User: What surface of the twitching motility protein PilT does this 63-residue minibinder cover?

Target: MRVLLDTHTFLWWISNDTRLSSRALEVISNGNNELLLSAASGWEIAIKVRLGRLQLPYEPERFIPEQLVINAIQSLPIKISHALHTYSLPIYHRDPFDRIIIAQAQLEGLPILTSDPQIAKYKVEIIW

Starting binder: QSSRFAGYSDDDLIVAAYEALEDDNTEEFKEAEKEMVKRAPYSEEILIMAILMRASYLIRQQQ

Predicted complex (target, then binder):
């Protein structure tokens, strides 16, 4: 299946964080699954590194693409239609990166691999 | 309309706008947004970020 990782799930996977559920580990480790990371997650990570709110071993513009290759994760680009769709979402999140990931999942028909209970309130399939 | 963000790179502008938005610094966000809107016809990245951050800003004003 094709599955969209939220930003935290991706960061926890590449750092071997114990906060990943056993189901999340099973999904990510299954080579038959197509793993997707939104370009919005790339922006969120890069911005937070620049603000000193997230630390990576080296520059995000090197580190993130390398991790995508190592882990066989495909990038999901953002279309203007995805961004405009965020205006129609119910208000459960105010963070623009969470909202665009949900909008992409709805428009692309993707389940989201996430532990965020607020995302379950949207009309989107959740895996955890 | 002059902006203190006119000399910022696109990346620095995006970072400044996001930080202002996250910190609920309305005046700082509006100044950064003016510059983003000015650049939006010439940068799809800026256009997309302006759309997303404007939506978040409007939500924050309702709360």
């Amino acid at each position: 299946m094709r599955v969209l990782l939220d930003t935290h799930t991706f960061l926890w996977w590449i750092s071997n964080d114990t906060r990943l559920s056993s189901r999340a580990l099973e999904v990510i480790s299954n080579g038959n699954n197509e793993l997707l990371l939104s370009a919005a997650s790339g922006w969120e990570i890069a911005i937070k590194v620049r603000l000193g709110r997230l630390q990576l071993p080296y520059e995000p513009e090197r580190f993130i693409p390398e991790q995508l290759v190592i882990n066989a994760i495909q990038s999901l680009p953002i279309k203007i239609s995805h961004a405009l769709h965020t205006y129609s979402l119910p208000i459960y999140h105010r963070d623009p990166f969470d909202r665009i990931i949900i909008a992409q999942a709805q428009l692309e028909g993707l389940p989201i691999l996430t532990s965020d209970p607020q995302i379950a309130k949207y009309k989107v399939e959740i895996i955890w | 309309q002059s902006s203190r963000f006119a000399g910022y790179s696109d990346d620095d502008l995006i970072v400044a706008a996001y930080e202002a938005l996250e910190d609920d610094n309305t005046e700082e966000f509006k100044e950064a947004e003016k510059e983003m809107v000015k650049r939006a016809p010439y940068s799809e990245e800026i256009l997309i970020m302006a759309i997303l951050m404007r939506a978040s800003y409007l939500i924050r004003q309702q709360q």

Model: It covers a largely hydrophobic, mostly helical patch bordered by arginines, using its first and third helices. All structures and binding changes here are computed predictions rather than measurements.

User: The first round is R60Y, in helix 3. The binder's R60 lies against the target's R94 despite their like charges. Does the substitution improve the binder?

Model: It appears not; predicted binding worsens, so R60 stays. Tyrosine still rests against R94, and the contacts don't explain why removing a like charge costs anything.

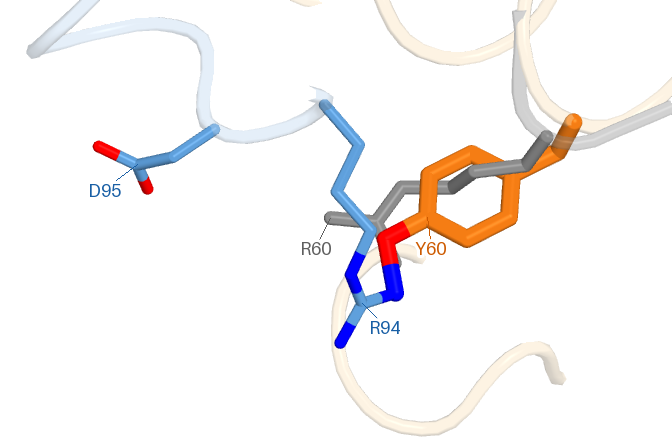
R60Y near target R94 and D95, with the old side chain gray, the new one orange and target residues blue. Throughout, dashed lines are the polar contacts of just the one model drawn; some don't hold up in repeat predictions, and the text doesn't count them.

User: In helix 3, M49 touches target W43 and F97, while I59 touches target I91, R94 and R99. What does M49A/I59V do to the strength of the complex?

Model: It is predicted to weaken it, and the pair is dropped. A49 loses F97 and V59 loses R99. Binder Q62 gains target I91, while binder I14 leaves target I47. Either shortened side chain could be responsible.

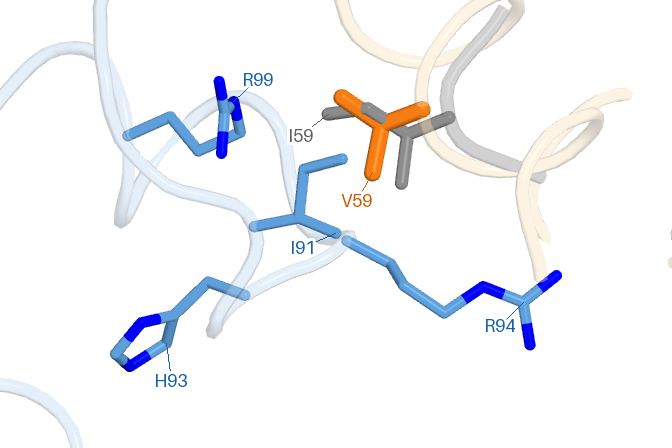
I59V, part of M49A/I59V, with target I91, H93, R94 and R99.

User: Would you expect I59V alone, trimming that same isoleucine, to loosen the binder's hold?

Model: No, the modelled hold is about unchanged, and the starting design stays. Valine keeps target I91 and R94 but again misses R99. That points to M49A as the likely cost in the previous round.

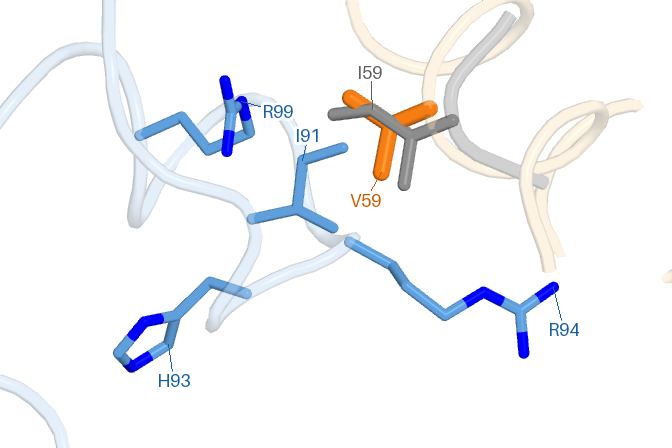
I59V with target I91, H93, R94 and R99.

User: The binder's loop residue D24 only grazes target R94. Would D24E outcompete the best design so far?

Model: Plausibly not; they look evenly matched in the predictions, so D24 remains. The longer glutamate forms a salt bridge with R94, but perhaps water competes too well for those charges for the pairing to pay.

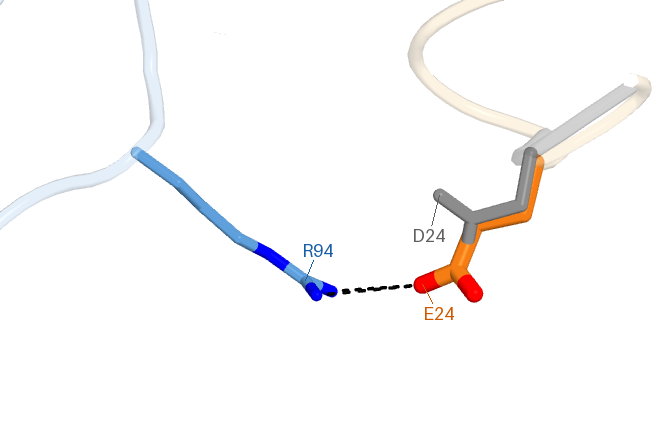
D24E beside target R94.

User: L52, in helix 3, sits against target A83 and I100. Is the binder improved by L52I?

Model: It appears so: predicted binding strengthens, and this becomes the best design so far. Isoleucine keeps both contacts and adds target P96 and F97, while binder I48 picks up target I80. Branching nearer the backbone probably fits this hydrophobic hollow better at the same size.

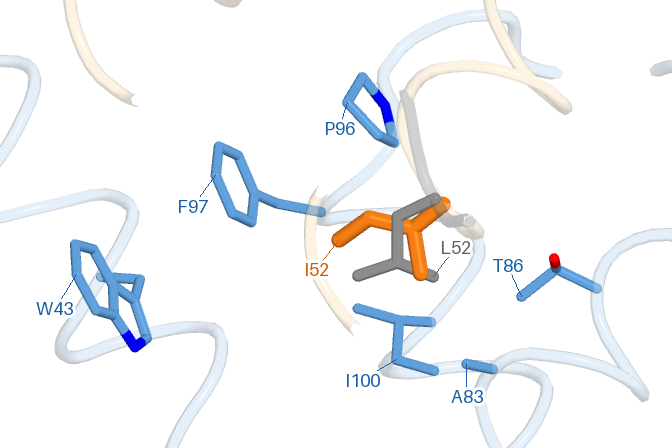
L52I among target W43, A83, T86, P96, F97 and I100.

User: A turn along, A55 touches target Y87 and shares a backbone hydrogen bond with it. What does A55F do to the complex?

Model: It weakens the modelled complex and is not kept. Phenylalanine touches target Y87 and R99, but the hydrogen bond disappears, perhaps because the ring keeps the helix from settling as before.

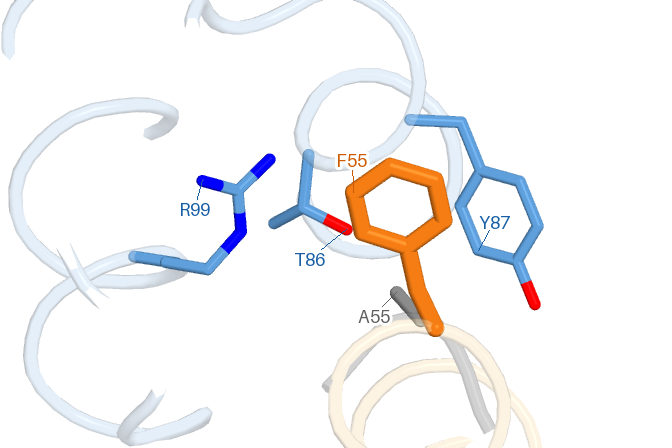
A55F with target T86, Y87 and R99.

User: E44, early in helix 3, just brushes target I80. Would you expect E44L to loosen the hold?

Model: Yes, the predicted hold loosens greatly, so E44 stays. Leucine finds no lasting target contact, binder I48 loses I80, and binder A55 loses its hydrogen bond to target Y87. The helix may shift, though the contacts don't show why.

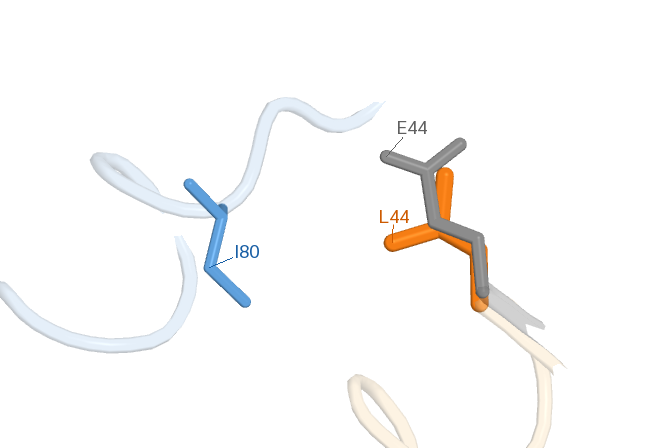
E44L near target I80.

User: D10, in helix 1, has no consistent target contact, and M49 still touches target W43 and F97. Would D10N/M49A outcompete the best design so far?

Model: No, it is predicted to lose by a wide margin and is dropped. N10 stays off the target, A49 keeps only W43, and binder I52 loses target F97 and I100. D10N is untested alone, but both rounds with M49A suggest that methionine's length supports this hydrophobic cluster.

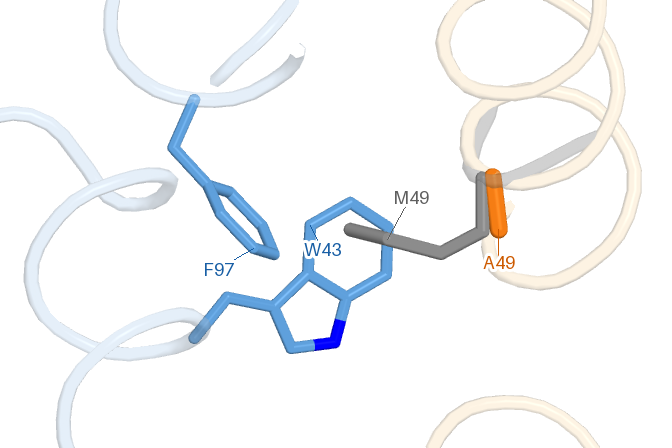
M49A, part of D10N/M49A, with target W43 and F97.

User: A55N/I59V replaces the alanine against target Y87 and the isoleucine against target I91, R94 and R99. Does it improve the binder?

Model: It appears so; computed binding improves, and both substitutions join L52I in the best design so far. N55 keeps the packing and backbone hydrogen bond with Y87, touches target T86 and hydrogen-bonds to R99. V59 retains the isoleucine's partners, and binder Q62 and Q63 reach I91, although binder I51 loses its backbone bond to Y87.

A compact amide plausibly suits this polar rim, where it can accept a hydrogen bond from arginine. I59V was neutral earlier, which hints at A55N as the cause, but the two may cooperate.

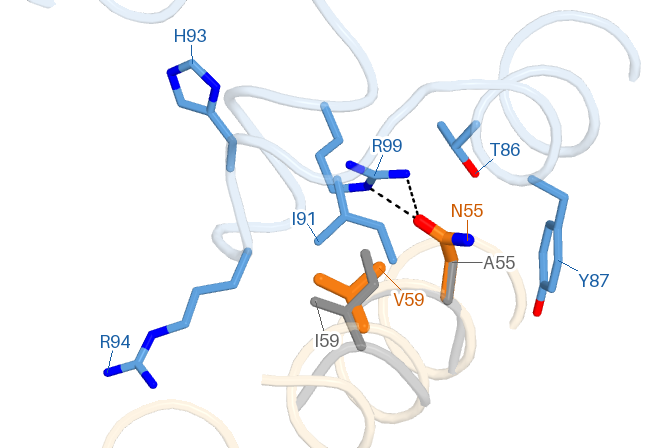
A55N/I59V with target T86, Y87, I91, H93, R94 and R99.

User: Loop residue D24 skims target R94, and Q62, ending helix 3, rests on target I91. What does D24E/Q62A do to the strength of the complex?

Model: Nothing notable is predicted, and neither is kept. E24 again forms a salt bridge with R94, and binder Q63 hydrogen-bonds to it too. However, A62 hardly reaches I91, and binder V15 loses target I47. These changes may cancel, or each may matter little.

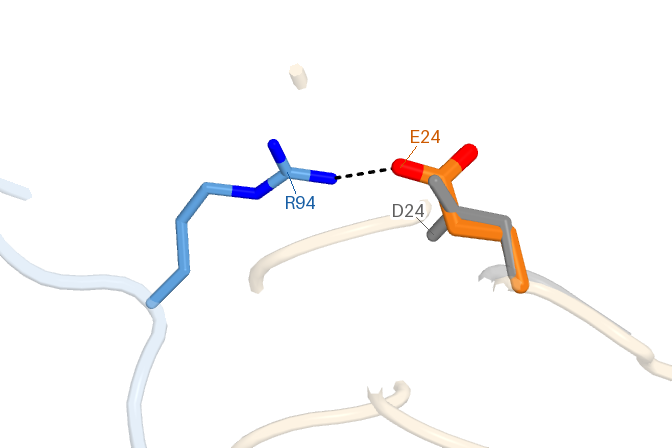
D24E, part of D24E/Q62A, beside target R94.

User: D12, in helix 1, forms a salt bridge with target R50. S56, in helix 3, touches target P96 and hydrogen-bonds to the backbone of target R94. Would D12S/S56T loosen the hold?

Model: Yes, the modelled hold loosens sharply, so both are discarded. S12 makes only a hydrogen bond to R50, and T56 keeps P96 but loses the backbone bond. Binder Y18, M49 and I52 lose target D95, F97 and P96 respectively, though binder I51 regains its bond to target Y87. Threonine's extra methyl may crowd the target loop, but the lost salt bridge could matter too.

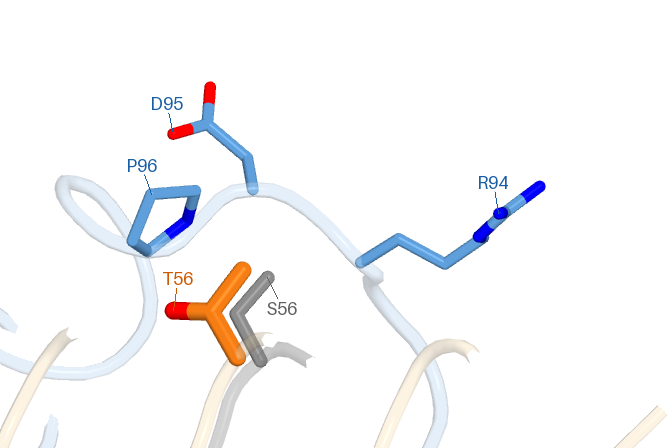
S56T, part of D12S/S56T, with target R94, D95 and P96.

User: R4, in a binder loop, makes no lasting contact with the target. Would R4K outcompete the best design so far?

Model: Plausibly not; predicted binding is about equal, and R4 stays. Lysine keeps the charge and likewise finds no partner on the target.

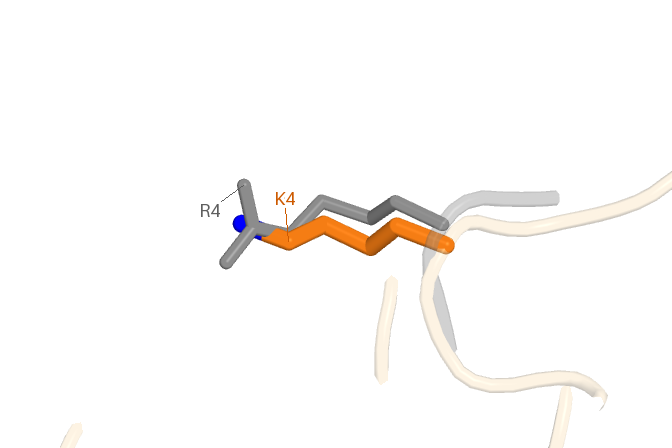
R4K, with no target residue close enough to draw.

User: In helix 3, V59 touches target I91, R94 and R99, and R60 still lies against R94. Is the binder improved by V59W/R60D?

Model: It appears not; predicted binding is far worse, and the pair is dropped. W59 trades R99 for target H93. D60 and binder D24 form salt bridges with R94, and binder L21 and I51 gain backbone hydrogen bonds. Yet binder Y18 loses its bond to target D95, and binder Q63 leaves I91. Tryptophan's bulk may displace this loop, or losing R60 may hurt, as it did with tyrosine; this round cannot separate them.

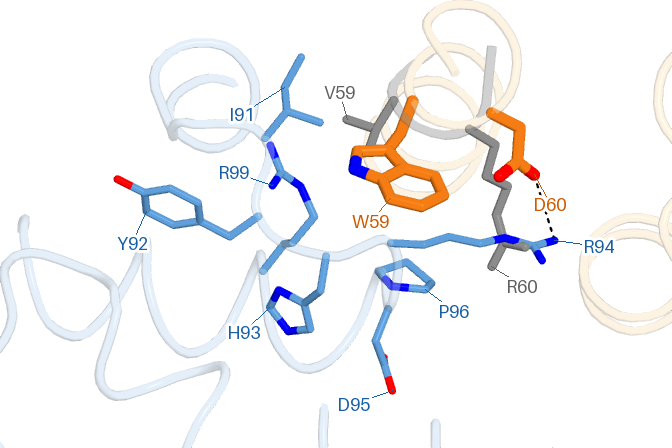
V59W/R60D with target I91, H93, R94, D95 and R99.

User: In helix 1, E19 and D23 both form salt bridges with target R53, and E19 also touches target L51. What does E19S/D23L do to the complex?

Model: Its computed strength hardly moves, so the pair is not adopted. S19 still touches L51, L23 has no stable target contact, and both salt bridges vanish. They probably contribute little at this edge.

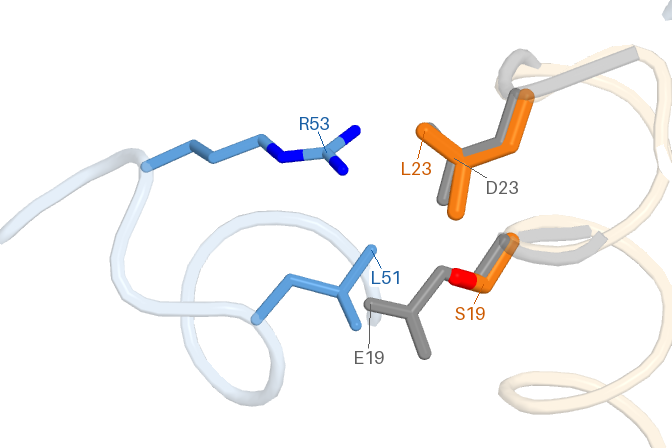
E19S/D23L with target L51 and R53.

User: N55, in helix 3, touches target T86 and Y87 and has hydrogen bonds to Y87 and target R99. Would you expect N55F to loosen the hold?

Model: Yes, the predicted loss is large, and N55 stays. Phenylalanine leans on Y87 and R99 without either hydrogen bond. Binder I52 loses target I100, and binder Q62 and Q63 leave target I91. As with A55F, a bulky ring seems a poor trade for a close, hydrogen-bonded fit.

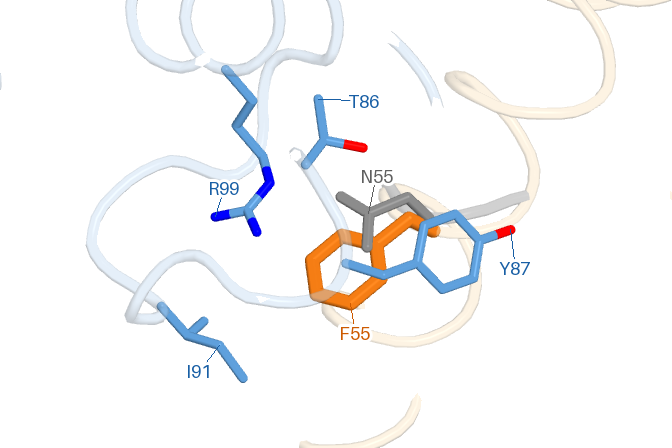
N55F with target T86, Y87, I91 and R99.

User: K30, in helix 2, has no regular contact with the target. Would K30E outcompete the best design so far?

Model: Plausibly not; they are modelled as evenly matched, and K30 remains. Glutamate doesn't engage the target either, which likely explains why reversing the charge does so little.

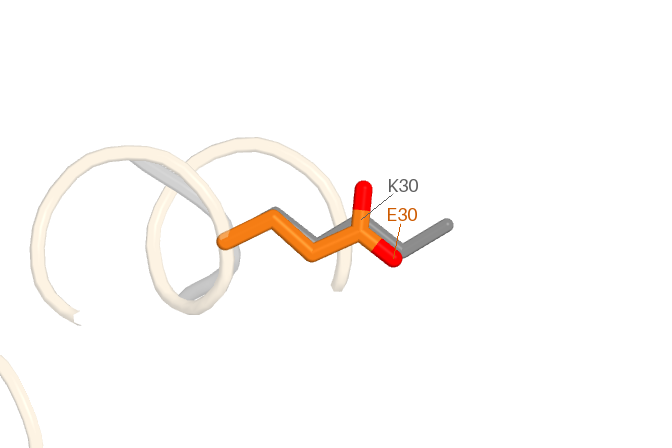
K30E, with no target residue near enough to show.

User: Which design is best overall?

Model: The one carrying L52I/A55N/I59V. It is predicted to bind far better than the start, and its interface is modelled with confidence.

Final binder: QSSRFAGYSDDDLIVAAYEALEDDNTEEFKEAEKEMVKRAPYSEEILIMAIIMRNSYLVRQQQ

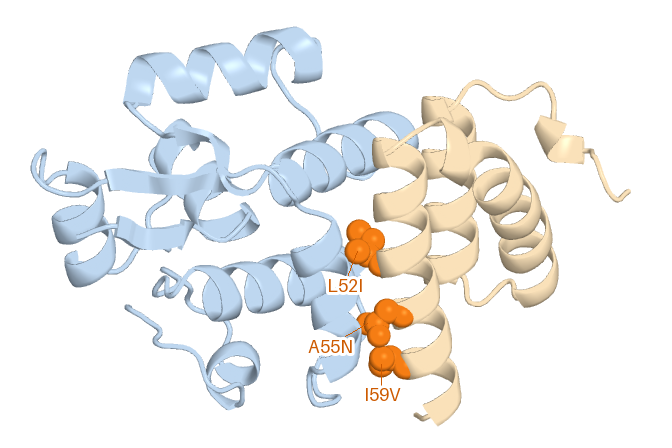
The whole final complex, with the target pale blue, the binder pale orange and the L52I/A55N/I59V side chains as orange spheres.

User: What does this target want from a binder?

Model: The predictions favor a closely fitted hydrophobic face on helix 3, with a long side chain like M49 against target W43 and F97, and isoleucine at 52 among target A83, P96, F97 and I100. Beside that core, they favor a compact hydrogen-bonding residue, N55, facing target Y87 and R99, together with a modest aliphatic one at 59. Helix 1 supplies V15 and Y18 against target I47, though neither was varied.

They disfavor phenylalanine at binder position 55, alanine at 49, leucine at 44 and tyrosine at 60, along with the pairs D12S/S56T and V59W/R60D. Adding a salt bridge to target R94 from position 24, or removing those to target R53, barely changes predicted binding, so fit along helix 3 appears to count for more than those peripheral charges.